# Fitting a Nanobody to a TubC Docking Domain

The surface at stake is mostly helical, and it mixes greasy patches with charge. Leucine, alanine and methionine side chains lie among acids and arginines, with a short loop at one edge and a strand tryptophan at the other. It belongs to a TubC N-terminal docking domain-containing protein from Phycisphaerae, and the binder covering it is a nanobody.

Target sequence: MNAVTPDTVEGLLAELDALCIQLHADGDRLCFRPHEAVTADLAARLKTHKAKLLVEVAKRAALDRRMAEQLAQLVPYLTPDGRTVWIHPGHRGWLERHGLL

Starting nanobody: QVQLQESGGGLVQAGGSLRLSCAASGRTSGISIMGWFRQAPGKEREFVAAVVTSDGSTYNADSVKGRFTISRDNAKNTVSLQMNSLKPEDTAVYYCAAISWTWSSPRLDLYWGQGTQVTVSS

Computed backbone of the complex, before any changes:
Amino acid sequence: MNAVTPDTVEGLLAELDALCIQLHADGDRLCFRPHEAVTADLAARLKTHKAKLLVEVAKRAALDRRMAEQLAQLVPYLTPDGRTVWIHPGHRGWLERHGLL
Amino acid sequence: QVQLQESGGGLVQAGGSLRLSCAASGRTSGISIMGWFRQAPGKEREFVAAVVTSDGSTYNADSVKGRFTISRDNAKNTVSLQMNSLKPEDTAVYYCAAISWTWSSPRLDLYWGQGTQVTVSS
């Protein structure tokens, strides 16, 4: 059961990531893959937050589409540990603020 | 940790066709975009085509629009690039690319394959 952790949108999304479950929208339906990884309890909790989850999935899809449109603009960035990664320059500030570079 | 493996490169005559494939393995659940870049001798790596995994939206560079079609096989985590009406200027090393991020760790990771040579002769 989910009584220990608050049943928030953010918590549910983190849980899906830990379970390697992809979430997407098909119209007004919330869809997940692989189907077999989603228990009845998890499905019920997802349904409770459906409207907010659809908003978050739409925001992710829009961000991914924008990144795909801008892929020709990817630039190399040399990380402090010596790796070269290719990043979108518009996301550098966000990545730095979240410790992701 | 995503590994990308290209296949399908080779030599083809101008006007011909070639189909590239790229298989992703490892932690693929976070992949949000798969696509292709290319690098011709003496030039910078340039975008060719991409597909968004969540909704299947595709994007092509202007130089290949109408000639190349990217597609994705969701069941196999495979992306393909159908290249038609090939021109000598399409000669390049073609690299598969994947962009990954997750809700719990929203760091953008960009993965590259080793590249596959496409040579278009006159």

Residues are numbered sequentially along each chain. Every structure and every effect on binding described here was computed, read from how a structure prediction model rated the interface; nothing was measured.

In the starting model, the nanobody's CDR3 did much of the work. Its W103 lay against the target's L13, D17, E56, V57 and R60, while W101 met R60, L63 and D64. CDR1 reached the C20 loop through S29 and the D64 and M67 region through S32 and I33. In CDR2, V52 covered D64 and R65, D55 formed a salt bridge with R65, and Y59 rested on A68 and E69. This design was the first baseline.

## T28Y/S29N/W103N

This mutant changed two neighbors in CDR1 and a central CDR3 tryptophan, and it was a poorer predicted binder than the baseline, which stayed in place. W103 had covered five target residues. N103 kept L13 and D17 and added side-chain hydrogen bonds to D17 and R60, but lost its packing on E56 and V57. N29 moved from C20 to D17, giving up a backbone hydrogen bond to Q22, and Y28 made only slight contact with C20. Lost aromatic surface at 103 may have contributed, though the three replacements cannot be separated.

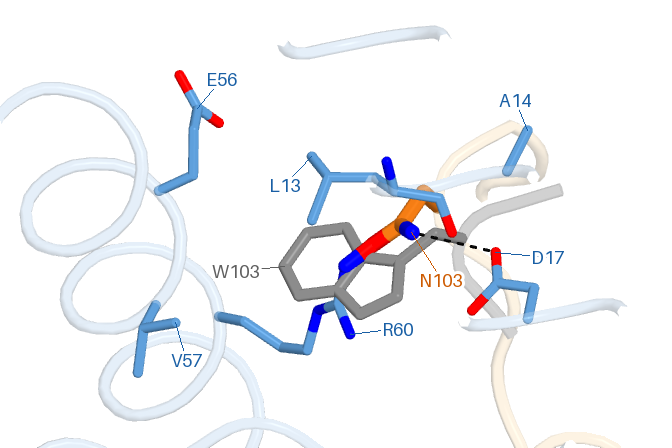
W103N beside the target's L13, A14, D17, E56, V57 and R60, with the old side chain in gray, the new one in orange and target residues in blue. Throughout, dashed lines are the polar contacts of just the one model drawn; the text counts only contacts that most of the models share.

## R107T

With this CDR3 replacement, the predicted effect was negligible, and the baseline was kept. R107 had touched only L100, near the target's C-terminal end, and T107 had no steady partner. The arginine's single contact was probably worth little.

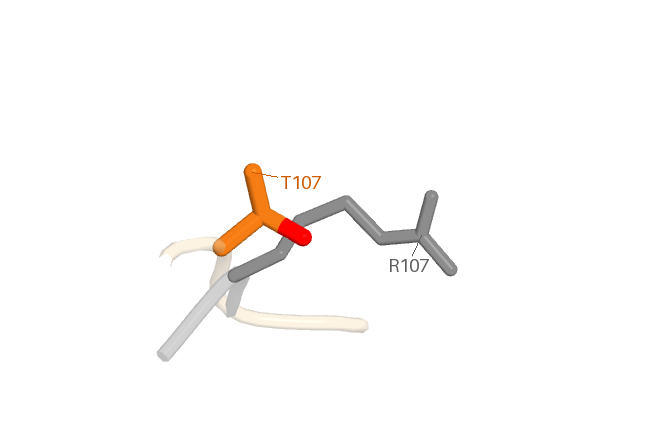
R107T, with the old binder laid onto the new pose and no target residue close enough to be drawn.

## L108I

Swapping one greasy CDR3 side chain for another of the same size left predicted binding about level, so the baseline did not change. Both L108 and I108 packed against the target's M67. The likeness of the two side chains is probably reason enough.

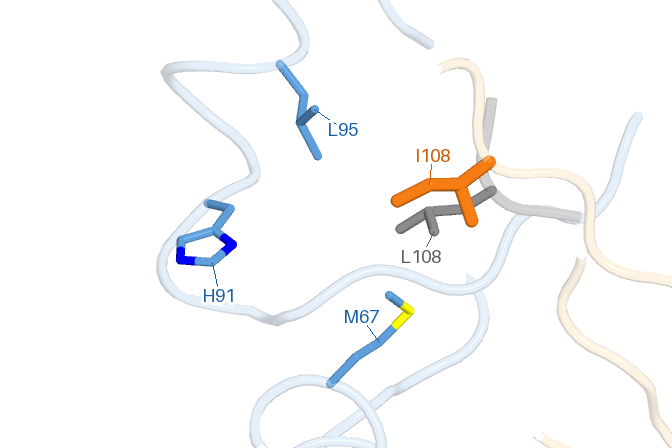
L108I near the target's M67, H91 and L95.

## S29L/P106W/R107G

One CDR1 and two CDR3 replacements made up this mutant, which was expected to be a weaker binder than the baseline and was not carried forward. L29 packed on C20 and Q22, but the backbone hydrogen bond from position 29 to Q22 was gone. W106 gained packing on L63, G107 lost the contact with L100, and T102 came away from D17. Leucine cannot replace a lost hydrogen bond through its side chain, which may have counted, but the blame cannot be assigned to one change.

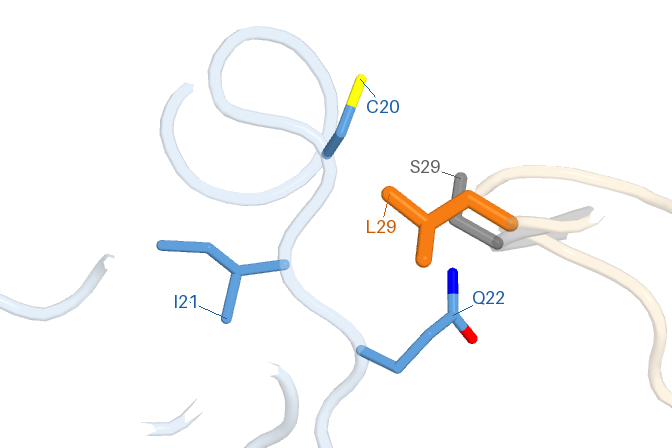
S29L near the target's C20, I21 and Q22.

## G30R/V52A/Y59G

Here a CDR1 glycine became arginine while two CDR2 side chains were cut down, and the mutant was a much poorer predicted binder. The baseline stayed. V52 had packed on D64 and R65, and Y59 on A68 and E69; G30 had only brushed R60. The model could not place the mutant reliably, so there are no new contacts to interpret. Losing two packing side chains at once is a plausible cause, but the added arginine may share it.

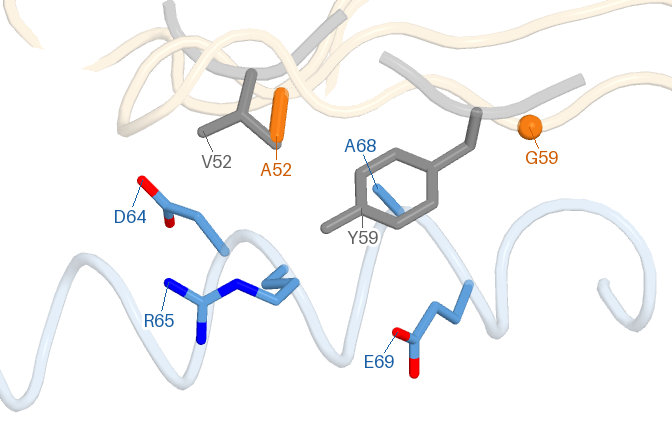
V52A and Y59G near the target's D64, R65, A68 and E69.

## Y59Q

Taken alone, this CDR2 replacement gave a mutant predicted to bind about as well as the baseline, which was retained. Q59 still packed on the target's A68 and E69, as Y59 had. Glutamine is long enough to cover the same spot, so the aromatic ring was apparently not essential.

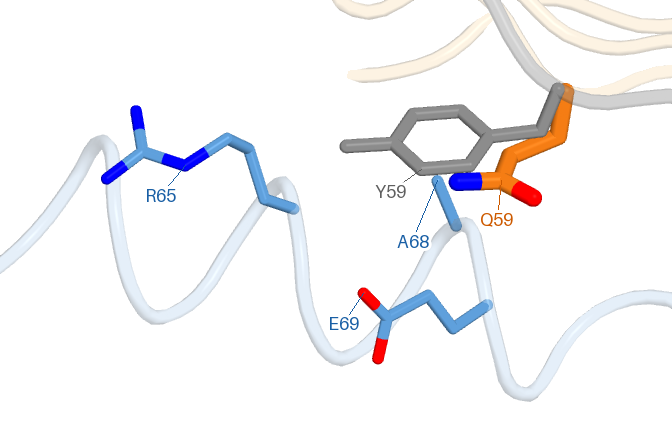
Y59Q near the target's R65, A68 and E69.

## D55E

Lengthening this CDR2 acid by one carbon had almost no predicted effect, and the baseline was unchanged. D55 had a salt bridge with the target's R65. E55 kept it and packed on R65 as well, while neighboring V52 lost its own packing there. Retaining the negative charge opposite an arginine probably mattered more than the side chain's exact length.

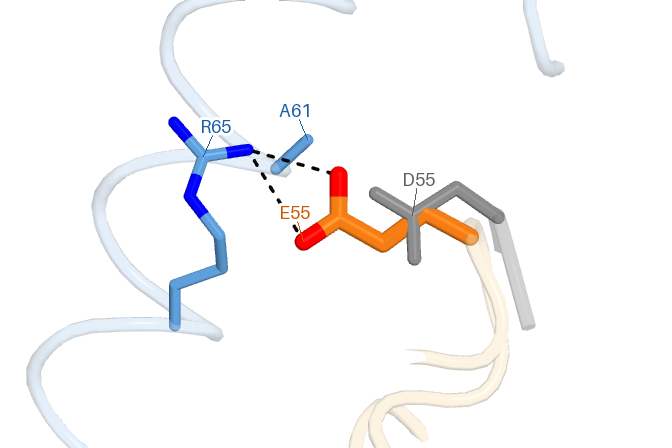
D55E near the target's A61 and R65.

## S54Y

For this CDR2 replacement the predicted effect was negative, and the baseline stood. S54 had only grazed H24 and A61, whereas Y54 packed on H24, A25, V57 and A61. The richer contacts do not explain the poorer result. Fitting a bulky ring there may have carried a cost that the contacts do not show.

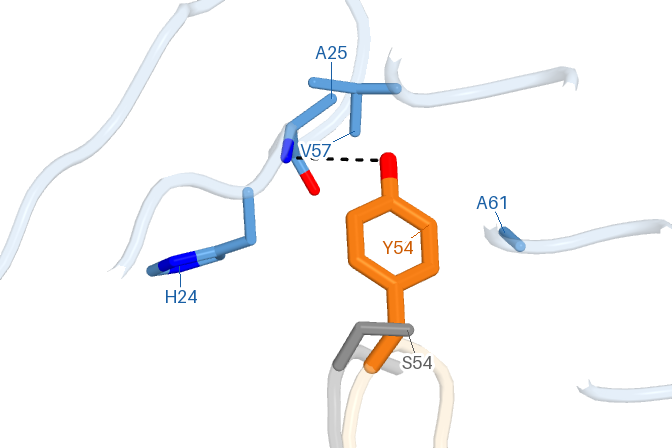
S54Y near the target's H24, A25, V57 and A61.

## V52Y

This mutant put a large aromatic side chain in the middle of CDR2 and was expected to be a far weaker binder, leaving the baseline as it was. V52 had packed on D64 and R65. With Y52 the model found no dependable placement, so the new contacts cannot be read. A simple inference is that the ring was too big for the space valine had filled.

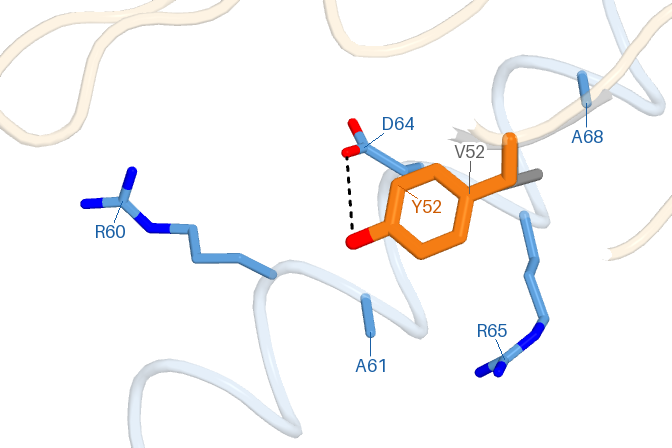
V52Y near the target's R60, A61, D64, R65 and A68.

## W101G

Removing this CDR3 side chain entirely left the mutant roughly equal to the baseline in predicted binding, and the baseline was kept. W101 had packed on R60 and L63, with a backbone hydrogen bond to R60 and another hydrogen bond to D64. G101 held none of these. Nearby, S29 lost its backbone bond to Q22, T102 its packing on D17, and W103 its packing on L13. The contacts do not explain why so much loss cost so little.

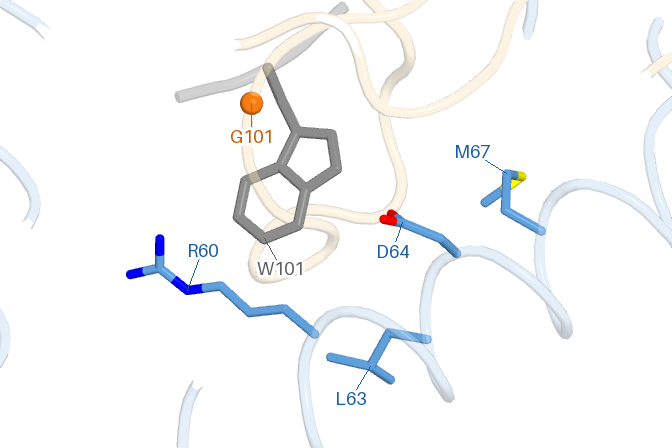
W101G near the target's R60, L63, D64 and M67.

## S29Y

Tyrosine at this CDR1 position made a better predicted binder, and this mutant became the new baseline. S29 had packed on C20 and bonded to Q22 through its backbone. Y29 packed on D17, C20, I21 and Q22, and its side chain formed hydrogen bonds with D17 and the backbone of I21. Tyrosine combines a broad ring with a hydroxyl group, which probably suited this loop better than a small polar or purely greasy side chain.

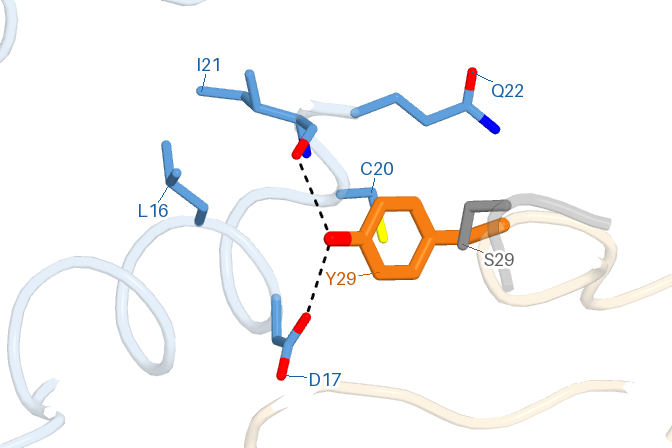
S29Y near the target's L16, D17, C20, I21 and Q22.

## G30R

Tested alone beside the new Y29, this CDR1 replacement gave a poorer predicted binder, so the S29Y baseline was kept. G30 had only brushed R60, and R30 had only a glancing contact with D17. Meanwhile Y29 lost both its hydrogen bonds and its packing on D17. The long, charged arginine probably disturbed its neighbor without earning a firm contact of its own.

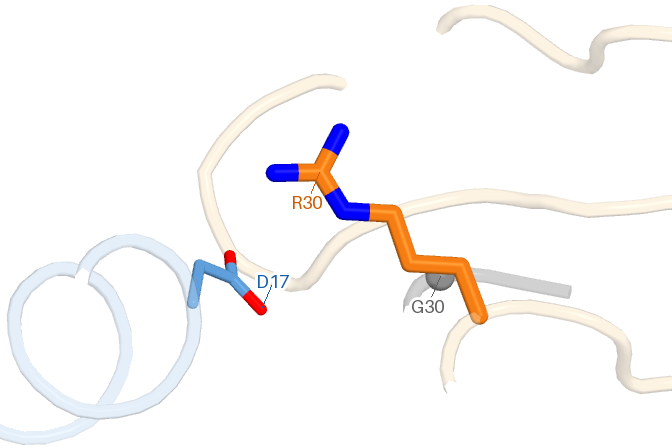
G30R near the target's D17.

## T102F

An aromatic ring at this CDR3 position had little predicted effect, and the baseline remained S29Y. T102 had made slight contact with D17 and R60; F102 packed properly on D17. Elsewhere, the binder's I99 lost its packing on M67. That loss may have offset the gain.

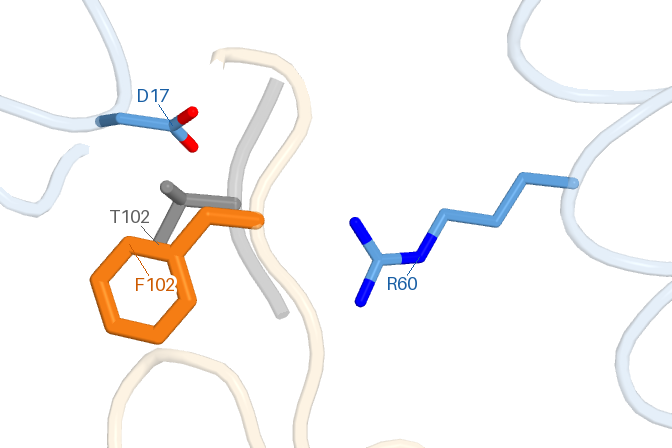
T102F near the target's D17 and R60.

## S54P/T102R/L110W

This mutant joined one CDR2 replacement to two in CDR3, and its predicted binding was about the same as the baseline's, which was kept. W110 reached M67, L71, L74, V85 and W86, where L110 had packed on W86 alone. R102 packed on D17, and P54 had no steady contact. Against those gains, Y29 lost its hydrogen bond to the backbone of I21, W101 its backbone bond to R60, and I99 its packing on M67. Gains and losses may have balanced, but the individual effects are hidden.

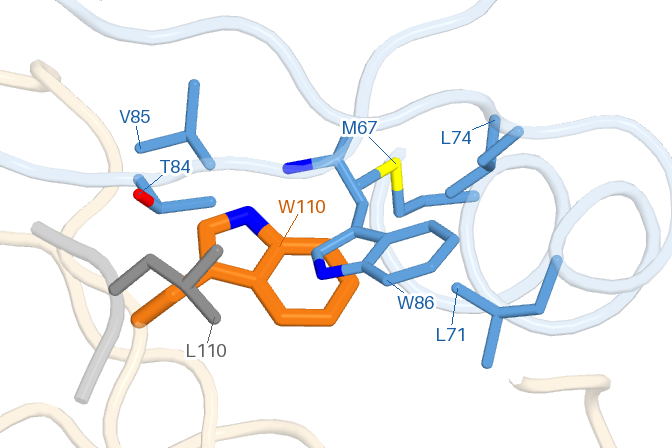
L110W near the target's M67, L71, L74, T84, V85 and W86.

## T102L

Leucine at 102 made the mutant a better predicted binder, and it replaced S29Y as the baseline, keeping Y29. L102 packed on D17, which T102 had barely met, and W103 gained packing on V57. L110, however, lost W86. Greater greasy bulk than threonine may have helped, but F102 had also packed on D17 without a gain, so the contacts do not fully explain leucine's advantage.

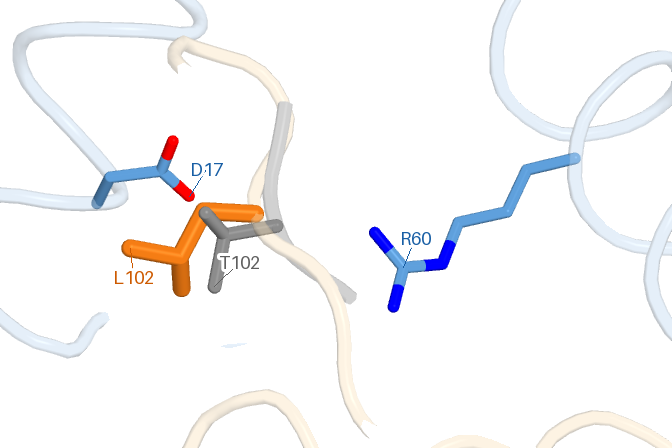
T102L near the target's D17 and R60.

## T58I/S100G/L108Y

With one replacement in CDR2 and two in CDR3, this mutant was expected to be a stronger binder than the baseline and took its place. Y108 kept L108's packing on M67 and added side-chain hydrogen bonds to D64 and to the backbone of L63 and D64. S32 also gained a hydrogen bond to R60 and packing on D64, while W103 lost V57. Positions 58 and 100 had no steady target contact before or after. The tyrosine's hydroxyl offers a plausible reason for the gain, but its share was not isolated.

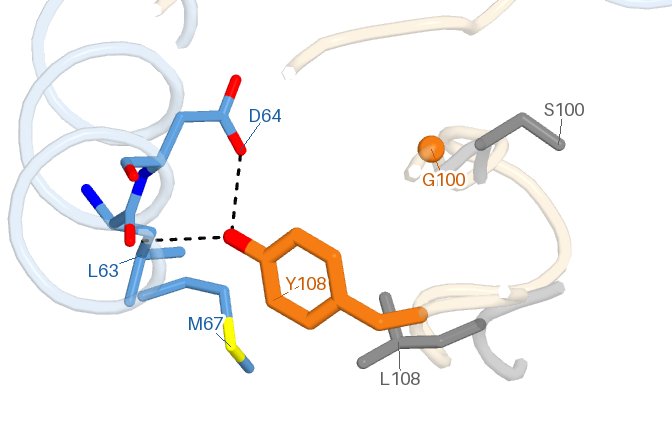
L108Y and S100G near the target's L63, D64 and M67.

## The best design

The overall best was this T58I/S100G/L108Y mutant, which also carried S29Y and T102L. It was a far better predicted binder than the starting nanobody, and its modelled interface was confident.

Best nanobody: QVQLQESGGGLVQAGGSLRLSCAASGRTYGISIMGWFRQAPGKEREFVAAVVTSDGSIYNADSVKGRFTISRDNAKNTVSLQMNSLKPEDTAVYYCAAIGWLWSSPRYDLYWGQGTQVTVSS

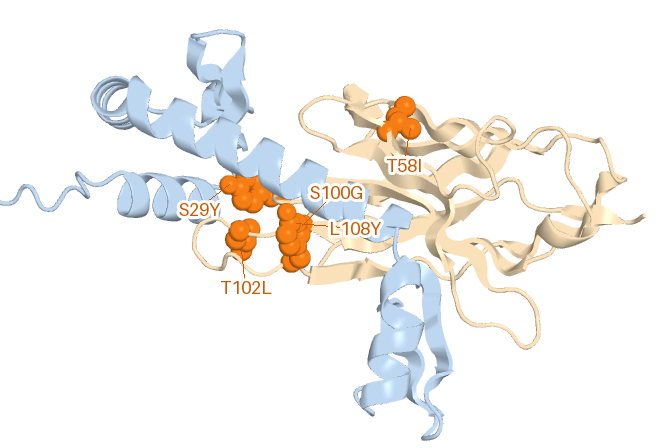
The whole final complex, with the target in pale blue, the binder in pale orange and the side chains that differ from the start as orange spheres.

## What this target wants from a binder

At the C20 loop, the predictions favor tyrosine at position 29, where it can pack and hydrogen-bond at once. Asparagine and leucine appeared there only in poorer combinations. Next to it, glycine is the safer choice at 30, since arginine did worse on its own.

Around D64 and R65, the predictions favor keeping valine at 52, as tyrosine there was strongly unfavorable. An acid at 55 suits R65, and either length served. Position 59 accepted tyrosine or glutamine over A68 and E69; glycine was tried only in a combination that failed badly. Tyrosine is disfavored at 54 despite its added contacts.

In CDR3, leucine is favored at 102, against D17, over threonine or phenylalanine. Tyrosine looks promising at 108, where it can pack on M67 and hydrogen-bond around D64, though it was tested only with two other changes. Keeping the broad W103 is prudent, but its loss was never tested alone. W101 shows the limit of reading contacts: it touches much, yet glycine there cost little in the prediction.